# Fitting a minibinder to prefoldin subunit 2

The target is prefoldin subunit 2 from the Elliptochloris clade: MSAPGSLKSEQAILGRFQELRSELDGLAGRANNVQAELNDHDLVLKTLEPLDGGRKCYRLVGEVLVERTVAEVAPAVRSNRDQLSLALTKMQEQLERKKKALADFQEQYKVRVKGEGTAEPAPGQAGPASSRGVMV

The starting design is an 89-residue minibinder: NNMSSMEKFKQLQKLKGKVLDDPEVKKQLQKILKKLKNEKEVTKKDFKKLKKAIRRFIERNGVEDEEFIQEFVKKLFKFLMLLIAVLAQ

The two are predicted to dock like this:
Amino acid sequence: MSAPGSLKSEQAILGRFQELRSELDGLAGRANNVQAELNDHDLVLKTLEPLDGGRKCYRLVGEVLVERTVAEVAPAVRSNRDQLSLALTKMQEQLERKKKALADFQEQYKVRVKGEGTAEPAPGQAGPASSRGVMV
Amino acid sequence: NNMSSMEKFKQLQKLKGKVLDDPEVKKQLQKILKKLKNEKEVTKKDFKKLKKAIRRFIERNGVEDEEFIQEFVKKLFKFLMLLIAVLAQ
Repeated sequence: MSAPGSLKSEQAILGRFQELRSELDGLAGRANNVQAELNDHDLVLKTLEPLDGGRKCYRLVGEVLVERTVAEVAPAVRSNRDQLSLALTKMQEQLERKKKALADFQEQYKVRVKGEGTAEPAPGQAGPASSRGVMV
Repeated sequence: NNMSSMEKFKQLQKLKGKVLDDPEVKKQLQKILKKLKNEKEVTKKDFKKLKKAIRRFIERNGVEDEEFIQEFVKKLFKFLMLLIAVLAQ
């Protein structure tokens, strides 16, 4: 026996599930881009590391390529790299929270469907996949 | 049109792996590197030509959505400018 307002409730559950999935996908993509950019900075730093600090080097500052030295550019690239690393750490923490929120949502939905026949159960219990569950 | 974030990421990485081998992008980037070697000013026109070459490279690689093209041009240009520190060596 489905919950009261089953059509509206099912649509709301699917809508919220899709929102959580979309948020997770979006953040995962942004984190992947940040990770790739971090790797690019690490590659540049590795290439610059053995070079003489006085060697000529160029860096885009605003919209202008400016002549610098390796000694000037390497710290600037490292500073950007460190900012990317910090941002990535924050994104990874957010990803774990969103993954947990999605898992908790799926568990709560299955418990709500399972409890229709007797008494209102506490939220948070997941059941196995069944024909009565909302599947995406 | 509605690529997922993972699909966009994978496409961008494929483009990054190919961009330095594209004849038009290579030509415009080499012009900039030659100007730097000869202590000549790199102008907004030089960057515009490079960005246009990057756009055409993206289009040749099957990207049709204008929002994705603009995003990828920005990201590939940023990537090439990061590399310029080592490419000018």

The site spans a helical surface of the target and the strands beside it. Its helical part runs from polar residues such as Asn32, Glu37 and Asp40 to greasier ones such as Val44 and Leu48. The strands offer Tyr58, Leu60 and Leu65, with charged Lys56 and Glu63 nearby. The binder lays helices 1 and 4 along the helical surface, while helices 2, 3 and 4 meet the strands.

All structures and binding effects here are predicted by computation, not measured in a laboratory. Each mutant is built on the best design so far and compared with it, and changes always refer to binder residues.

## Helix 2, away from the target

The mutant p.Leu29Phe is less likely to bind, by the model. Neither leucine nor phenylalanine makes steady contact with the target from this spot in helix 2. Yet the binder's distant Gln89 loses its packing against target Leu51 and its hydrogen bond to the backbone of target Lys56. The larger ring may disturb how the binder's helices fit together, though the contacts do not establish that. Leucine stays.

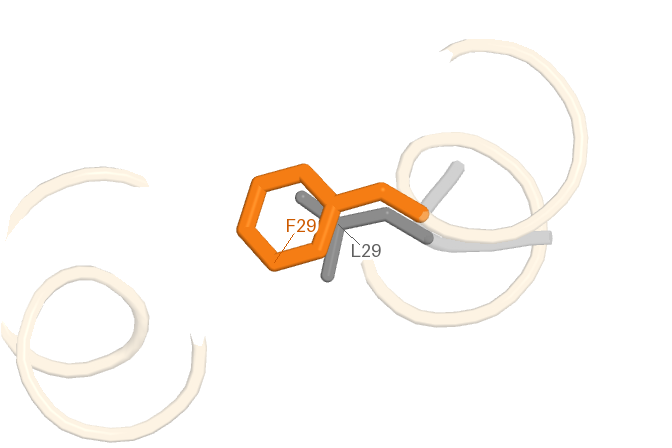
The p.Leu29Phe change, with no target residue near enough to draw; close-ups show the old side chain in gray, the new one in orange and target residues in blue. Here and below, any dashes link polar atoms that lie close in one sampled model; some don't hold up in repeat predictions, and the text doesn't count them.

## Helix 4 along the target's helical surface

With p.Lys78Asn, predicted affinity is essentially unchanged. The binder's Lys78 forms a salt bridge with target Glu37, and the shorter, neutral asparagine finds no steady partner. The bridge seems to be worth little, as is common when water competes for both charges. The change is not kept.

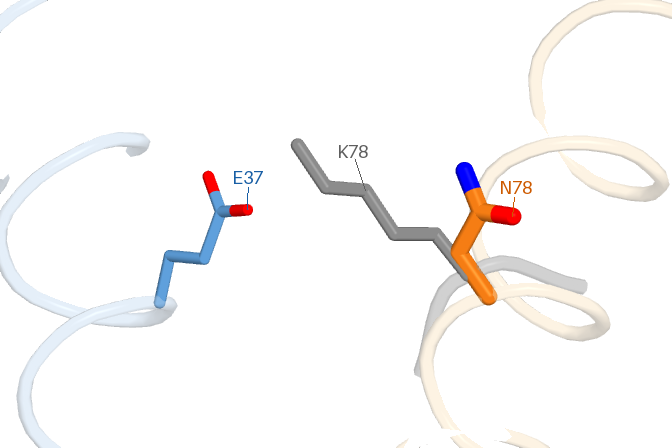
The p.Lys78Asn change beside target Glu37.

Next door, p.Phe79Tyr comes out ahead in the prediction. Both rings pack against target Asp40, so the contacts alone do not explain the gain. Tyrosine's hydroxyl may make the ring a better neighbor for a charged, water-loving residue, although no new hydrogen bond appears. This mutant becomes the best design so far, and Tyr79 is carried forward.

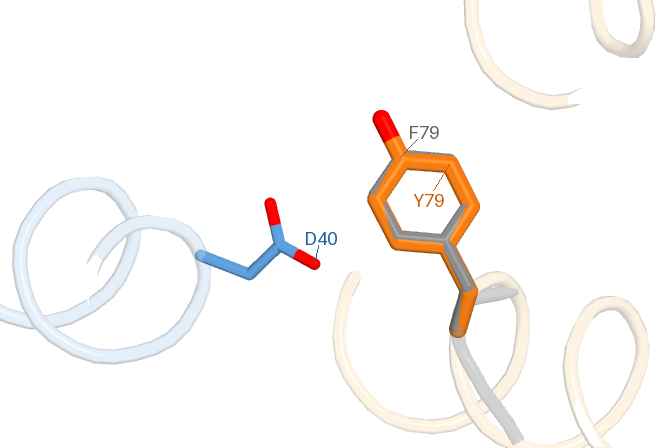
The p.Phe79Tyr change beside target Asp40.

The calculation disfavors p.Phe77Met. The binder's Phe77 only grazes target Leu60, and methionine has no steady contact at all. Binder Val86 picks up target Leu48, but that does not compensate. A rigid ring may support this part of the binder better than a flexible chain does, and Phe77 stays.

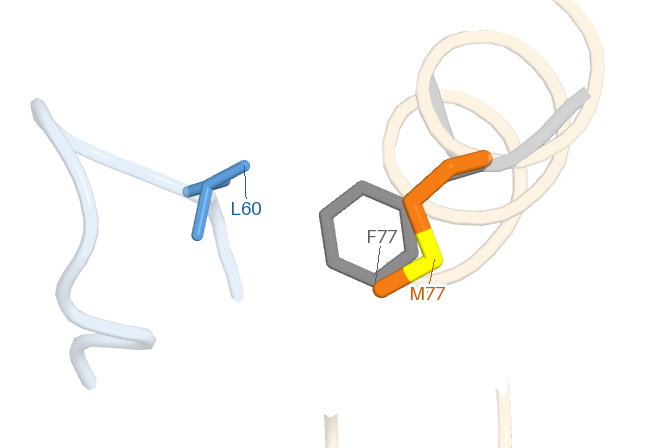
The p.Phe77Met change near target Leu60.

Predicted affinity decreases sharply with p.Leu82Ile. The binder's Leu82 nestles against target Asp40, His41 and Val44, whereas isoleucine keeps Asp40 and His41 but loses Val44. The two side chains are isomers of similar greasiness, which points to shape as the cause. Isoleucine branches right next to the backbone, while leucine carries its fork farther out, where it can apparently reach the valine.

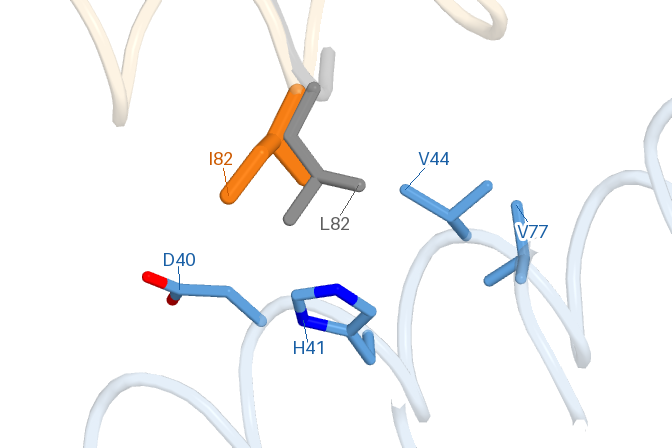
The p.Leu82Ile change with target Asp40, His41, Val44 and Val77.

The double mutant p.Lys44Ile/p.Leu82Ala falls far behind in the prediction. The model cannot place it on the target with confidence, so there are no new contacts to read. Isoleucine cannot make the salt bridge from binder Lys44, in helix 3, to target Glu63, and alanine is probably too short to fill Leu82's place. The previous mutant casts suspicion on position 82, but the effects cannot be separated here.

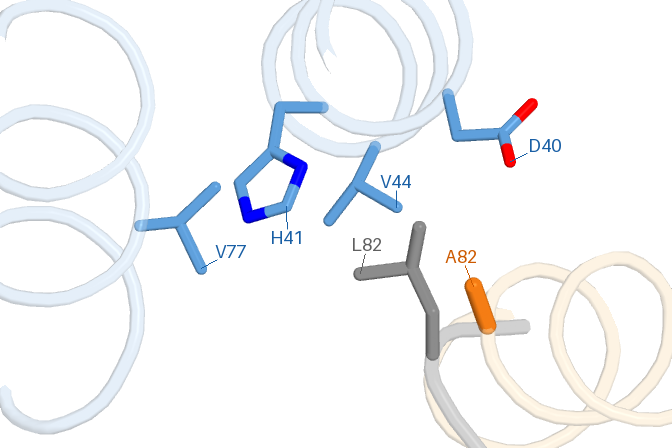
The p.Leu82Ala change with target Asp40, His41, Val44 and Val77.

## The strand edge and helix 1

By the model, p.Leu36Lys/p.Ala85Gln is much less likely to bind. At the strand edge, binder Leu36 packs against target Tyr58 and Leu65, and its backbone hydrogen-bonds to Tyr58. Lysine keeps the packing but bonds to the backbone of Leu65 instead. In helix 4, Ala85 lightly brushes target Leu48, Cys57, Tyr58 and Val73, and glutamine settles against Val73, bringing a polar amide into a mostly nonpolar hollow.

The whole binder shifts. Its Glu39 and Lys44 lose their salt bridges to target Lys56 and Glu63, and its Val42 leaves target Leu65. Either change could be responsible, and neither is kept.

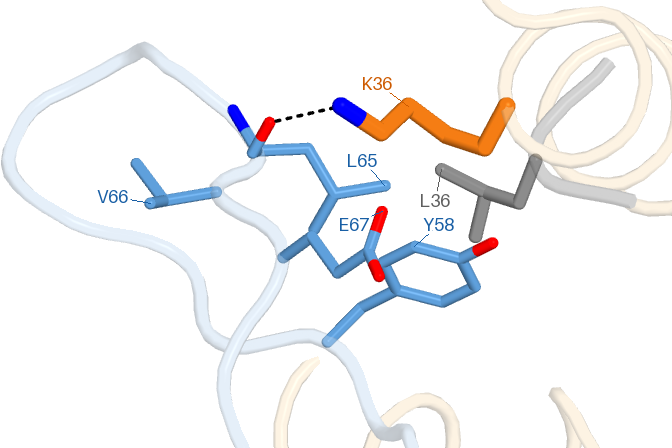
The p.Leu36Lys change with target Tyr58, Leu65, Val66 and Glu67.

The pair p.Met6His/p.Phe77Ile is strongly disfavored by the calculation, which finds no reliable placement for it. Before the changes, binder Met6 in helix 1 rests on target Asn32, and binder Phe77 skims target Leu60. Losing the ring at 77 was already unfavorable with methionine, so it may matter again, but the more polar histidine could also contribute.

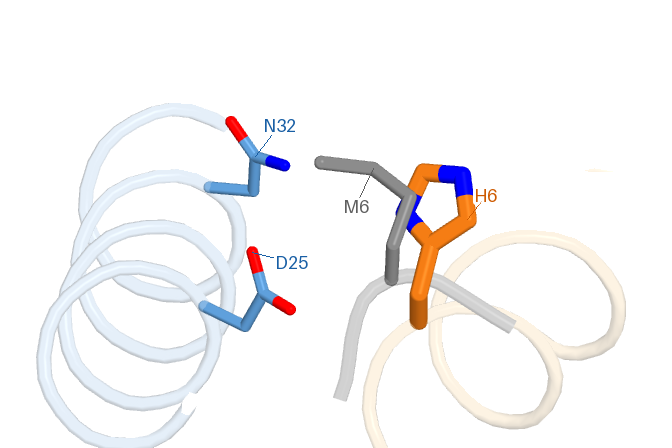
The p.Met6His change with target Asp25 and Asn32.

With p.Phe9Arg, predicted affinity decreases steeply. The binder's Phe9, in helix 1, spreads across target Asn32, Asn33 and Ala36, while arginine touches only Asn32. Although this patch is partly polar, it seems to suit a broad, flat ring better than a flexible, charged chain that gains no salt bridge. Phe9 stays.

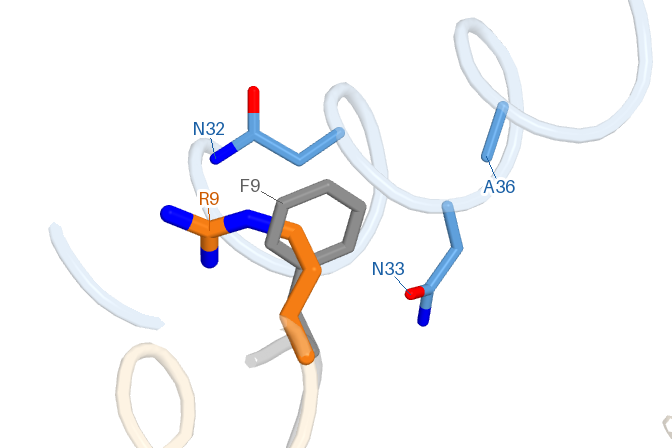
The p.Phe9Arg change with target Asn32, Asn33 and Ala36.

## Helix 4 and the hydrophobic hollow

The mutant p.Ala85Val comes out about level in the prediction. Where the binder's alanine barely reaches the lining of the hollow, valine packs against target Val44, Leu48 and Val73. There is evidently room for a larger side chain, but the firmer contact brings no clear benefit, perhaps because valine is a poorer helix former than alanine. It is not adopted.

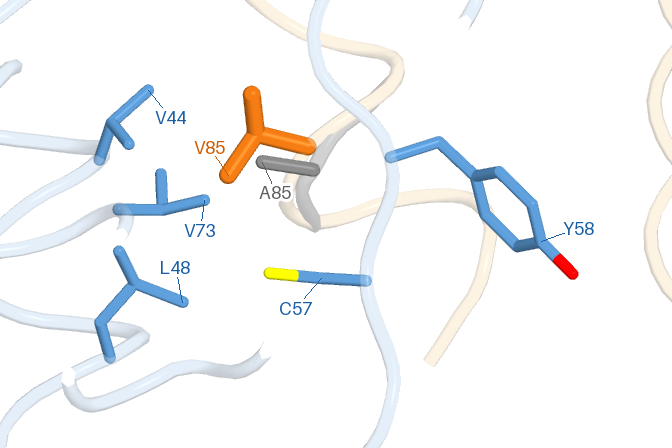
The p.Ala85Val change with target Val44, Leu48, Cys57, Tyr58 and Val73.

At the same position, p.Ala85Ile is favored by the calculation. Isoleucine turns alanine's glancing contacts into packing against target Leu48 and Val73, and the neighboring binder Val86 now reaches Leu48 too. One carbon longer than valine and free of glutamine's polar tip, it may fill the hollow more snugly than either. Ile85 joins Tyr79 in the best design so far.

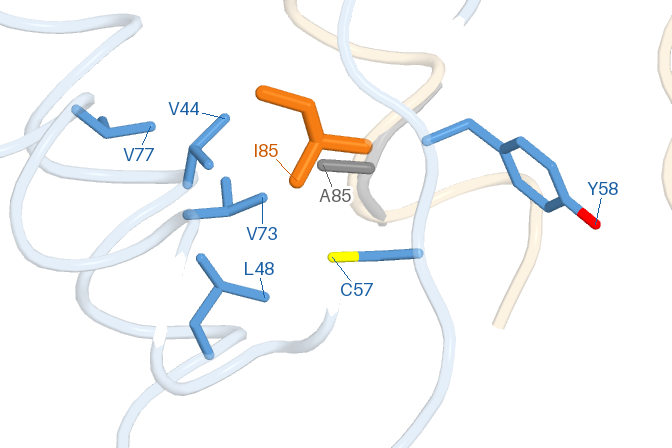
The p.Ala85Ile change with target Val44, Leu48, Cys57, Tyr58, Val73 and Val77.

One helical turn back, p.Leu82Glu makes the binder far less likely to bind, by the model. Leucine's packing on target Asp40, His41 and Val44 dwindles to a faint touch on His41 and Val44. Glutamate brings a negative charge close to Asp40 and to a greasy valine, probably a poor match for both. The loosening spreads: binder Ile85, Val86 and Ser5 lose packing on target Val73, Leu48 and Asp25, respectively. Leu82 stays.

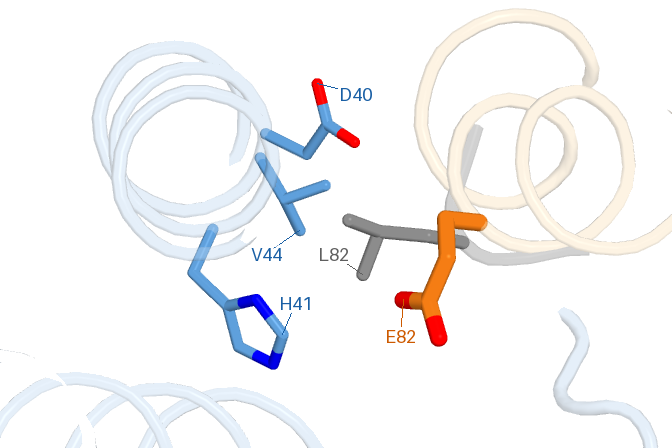
The p.Leu82Glu change with target Asp40, His41 and Val44.

## The binder's C-terminus and other contact patches

The combination p.Leu36Lys/p.Gln89Tyr comes out behind in the prediction. The binder's terminal Gln89 packs on target Leu51 and hydrogen-bonds to target Arg55 and the backbone of Lys56, whereas tyrosine merely grazes Arg55. Binder Lys36 again keeps its packing but trades the hydrogen bond with target Tyr58 for one to the Leu65 backbone.

Binder Phe77 gains packing on target Leu60, but binder Val42 and Phe47 both leave target Leu65, and binder Glu39 loses its salt bridge to target Lys56. The Glu39 and Val42 losses occur in both Lys36 mutants, suggesting that lysine unsettles the neighboring loop, though it is never tested alone. Neither change is kept.

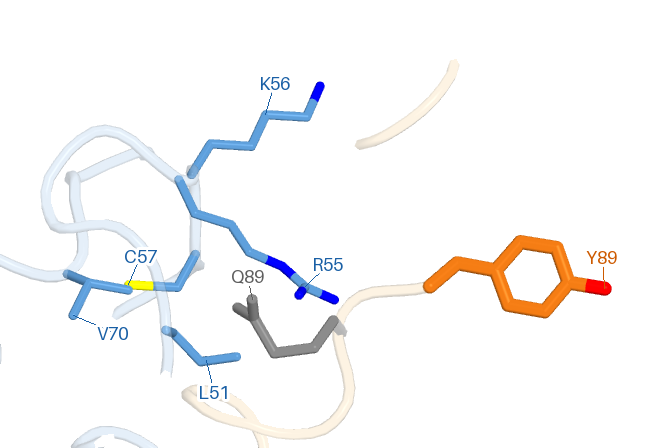
The p.Gln89Tyr change with target Leu51, Arg55, Lys56, Cys57 and Val70.

Predicted affinity increases with p.Phe57Leu/p.Gln89Leu. Binder Leu89 gives up glutamine's hydrogen bonds and packs against target Leu51 and Arg55, whose long side chain has a nonpolar stretch. Binder Ala88 loses contact with target Tyr58. Position 57, in the binder's helix 3, has no steady target contact before or after, so any effect there is presumably through the binder's own structure. The credit cannot be divided, and both changes enter the best design so far.

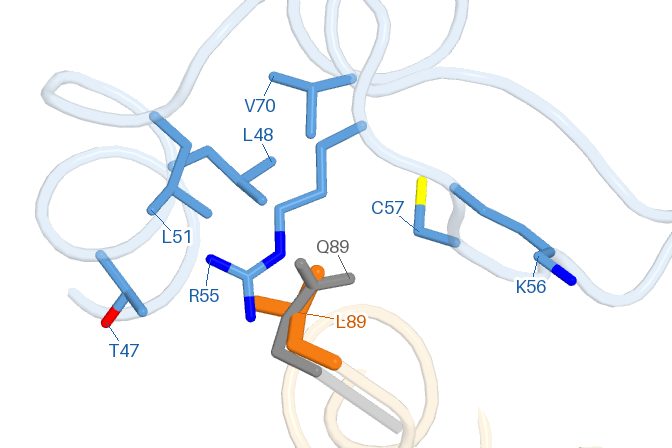
The p.Gln89Leu change with target Thr47, Leu48, Leu51, Arg55, Lys56, Cys57 and Val70.

The calculation heavily disfavors p.Lys16Glu/p.Leu82Ile and yields no trustworthy arrangement of the complex. Binder Lys16, in helix 1, forms a salt bridge with target Asp40, and glutamate would turn that attraction into repulsion. Isoleucine also disturbs the position that packs on target Asp40, His41 and Val44. Since p.Leu82Ile was very costly by itself earlier, this result says little about how much Lys16 matters.

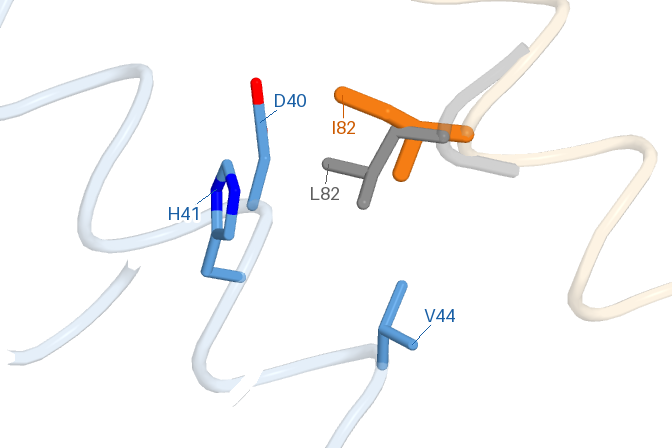
The p.Leu82Ile change, laid onto the earlier design's pose, with target Asp40, His41 and Val44.

Back at the C-terminus, p.Leu89Lys is about as likely to bind as the best design so far, by the model. Lysine gives up leucine's packing on target Leu51 and only brushes Arg55, while binder Ala88 regains target Tyr58. Leucine's contacts therefore look dispensable, a reason for caution in crediting Leu89 with the earlier gain. With no improvement on offer, leucine stays.

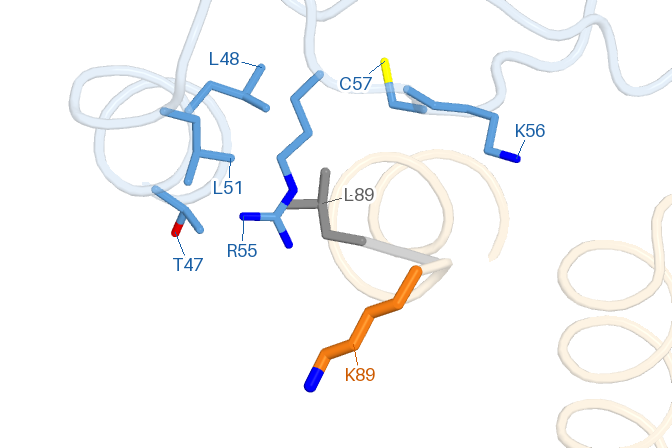
The p.Leu89Lys change with target Thr47, Leu48, Leu51, Arg55, Lys56 and Cys57.

## Helix 3 over the strands

The mutant p.Phe47Ser lands far behind in the prediction. The binder's Phe47 covers target Leu60 and Leu65, and the small, polar serine replaces that packing with a hydrogen bond to the backbone of target Glu63.

Other contacts rearrange. Binder Lys51 takes over the Glu63 salt bridge from binder Lys44, and binder Met81 and Ala88 gain target Leu65 and Tyr58, while binder Ile85 and Val86 lose target Cys57 and Leu48. The new contacts apparently cannot replace a large ring shielding the leucines from water, so Phe47 is retained.

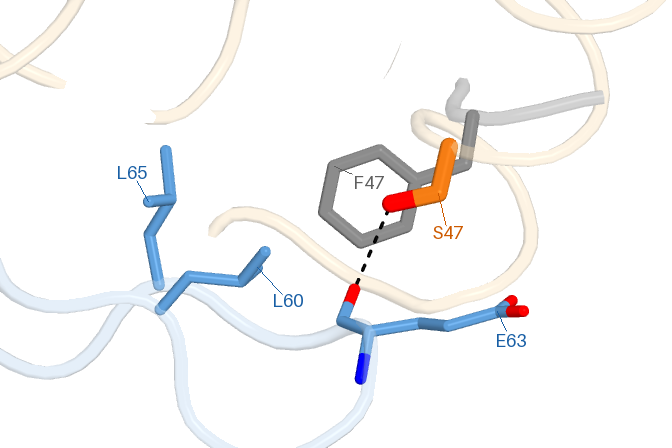
The p.Phe47Ser change with target Leu60, Glu63 and Leu65.

## The N-terminal end of helix 1

Predicted affinity hardly moves with p.Met6Ala/p.Leu12Ala. In the best design so far, binder Met6 lies against target Ala28 and Gly29, and binder Leu12 just skims target Asn33. Neither alanine makes steady contact. Binder Ser5 loses its packing on target Gly26, while binder Phe9 gains target Ala36. The trimmed side chains seem to contribute little, or the adjustment of Phe9 offsets their loss. The changes are not carried forward.

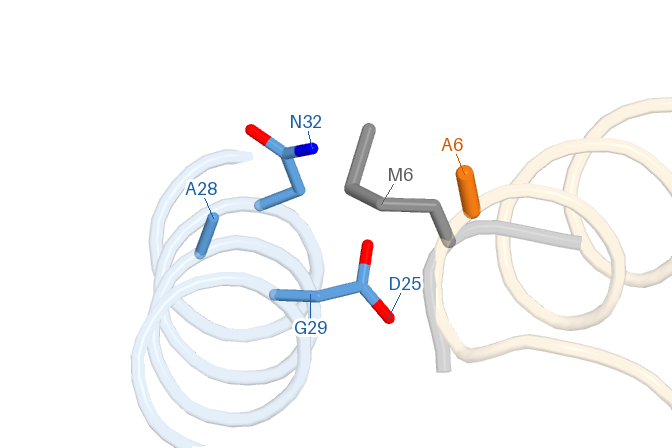
The p.Met6Ala change with target Asp25, Ala28, Gly29 and Asn32.

The calculation neither favors nor disfavors p.Ser5Ala. Like serine, the binder's alanine packs on target Asp25 and Gly26 and hydrogen-bonds to Asp25 through its backbone. A backbone bond needs no hydroxyl, which probably explains the indifference. Serine stays.

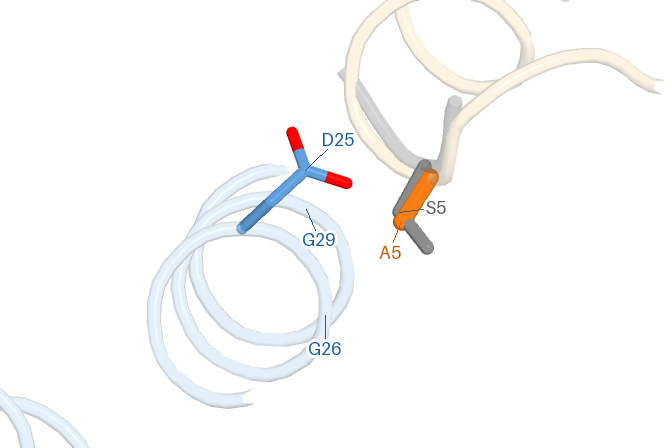
The p.Ser5Ala change with target Asp25, Gly26 and Gly29.

## What this target wants from a binder

The overall best design is p.Phe57Leu/p.Phe79Tyr/p.Ala85Ile/p.Gln89Leu. The model places it on the target with confidence and finds it far more likely to bind than the starting design.

Its sequence is: NNMSSMEKFKQLQKLKGKVLDDPEVKKQLQKILKKLKNEKEVTKKDFKKLKKAIRRLIERNGVEDEEFIQEFVKKLFKYLMLLIIVLAL

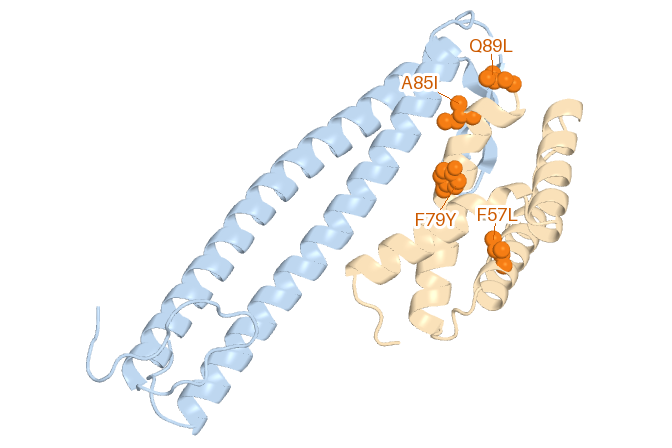
The whole final complex, with the target in pale blue, the binder in pale orange and the side chains that differ from the start as orange spheres.

The predictions favor an interface carried by well-fitted nonpolar side chains. The binder's main anchors appear to be Leu82 against target Asp40, His41 and Val44, Phe47 over target Leu60 and Leu65, and Phe9 across target Asn32 and Asn33. Around them, the calculation prefers isoleucine at binder position 85, in the hollow by target Leu48 and Val73, and tyrosine at 79, beside target Asp40. It also supports keeping binder Phe77, Leu29 and, less certainly, Leu36. Leucines at binder positions 57 and 89 are favored as a pair.

The edges look more forgiving, with binder positions 5, 6, 12, 78 and 89 accepting the right substitutions at little predicted cost. Among the salt bridges, the one from binder Lys78 seems optional, while those from binder Lys16, Glu39 and Lys44 are never tested alone.

The predictions argue most strongly against putting small polar or charged residues at the anchors, even when a new hydrogen bond results. They also warn against treating greasy residues as interchangeable: at binder position 82, even leucine's isomer is heavily disfavored.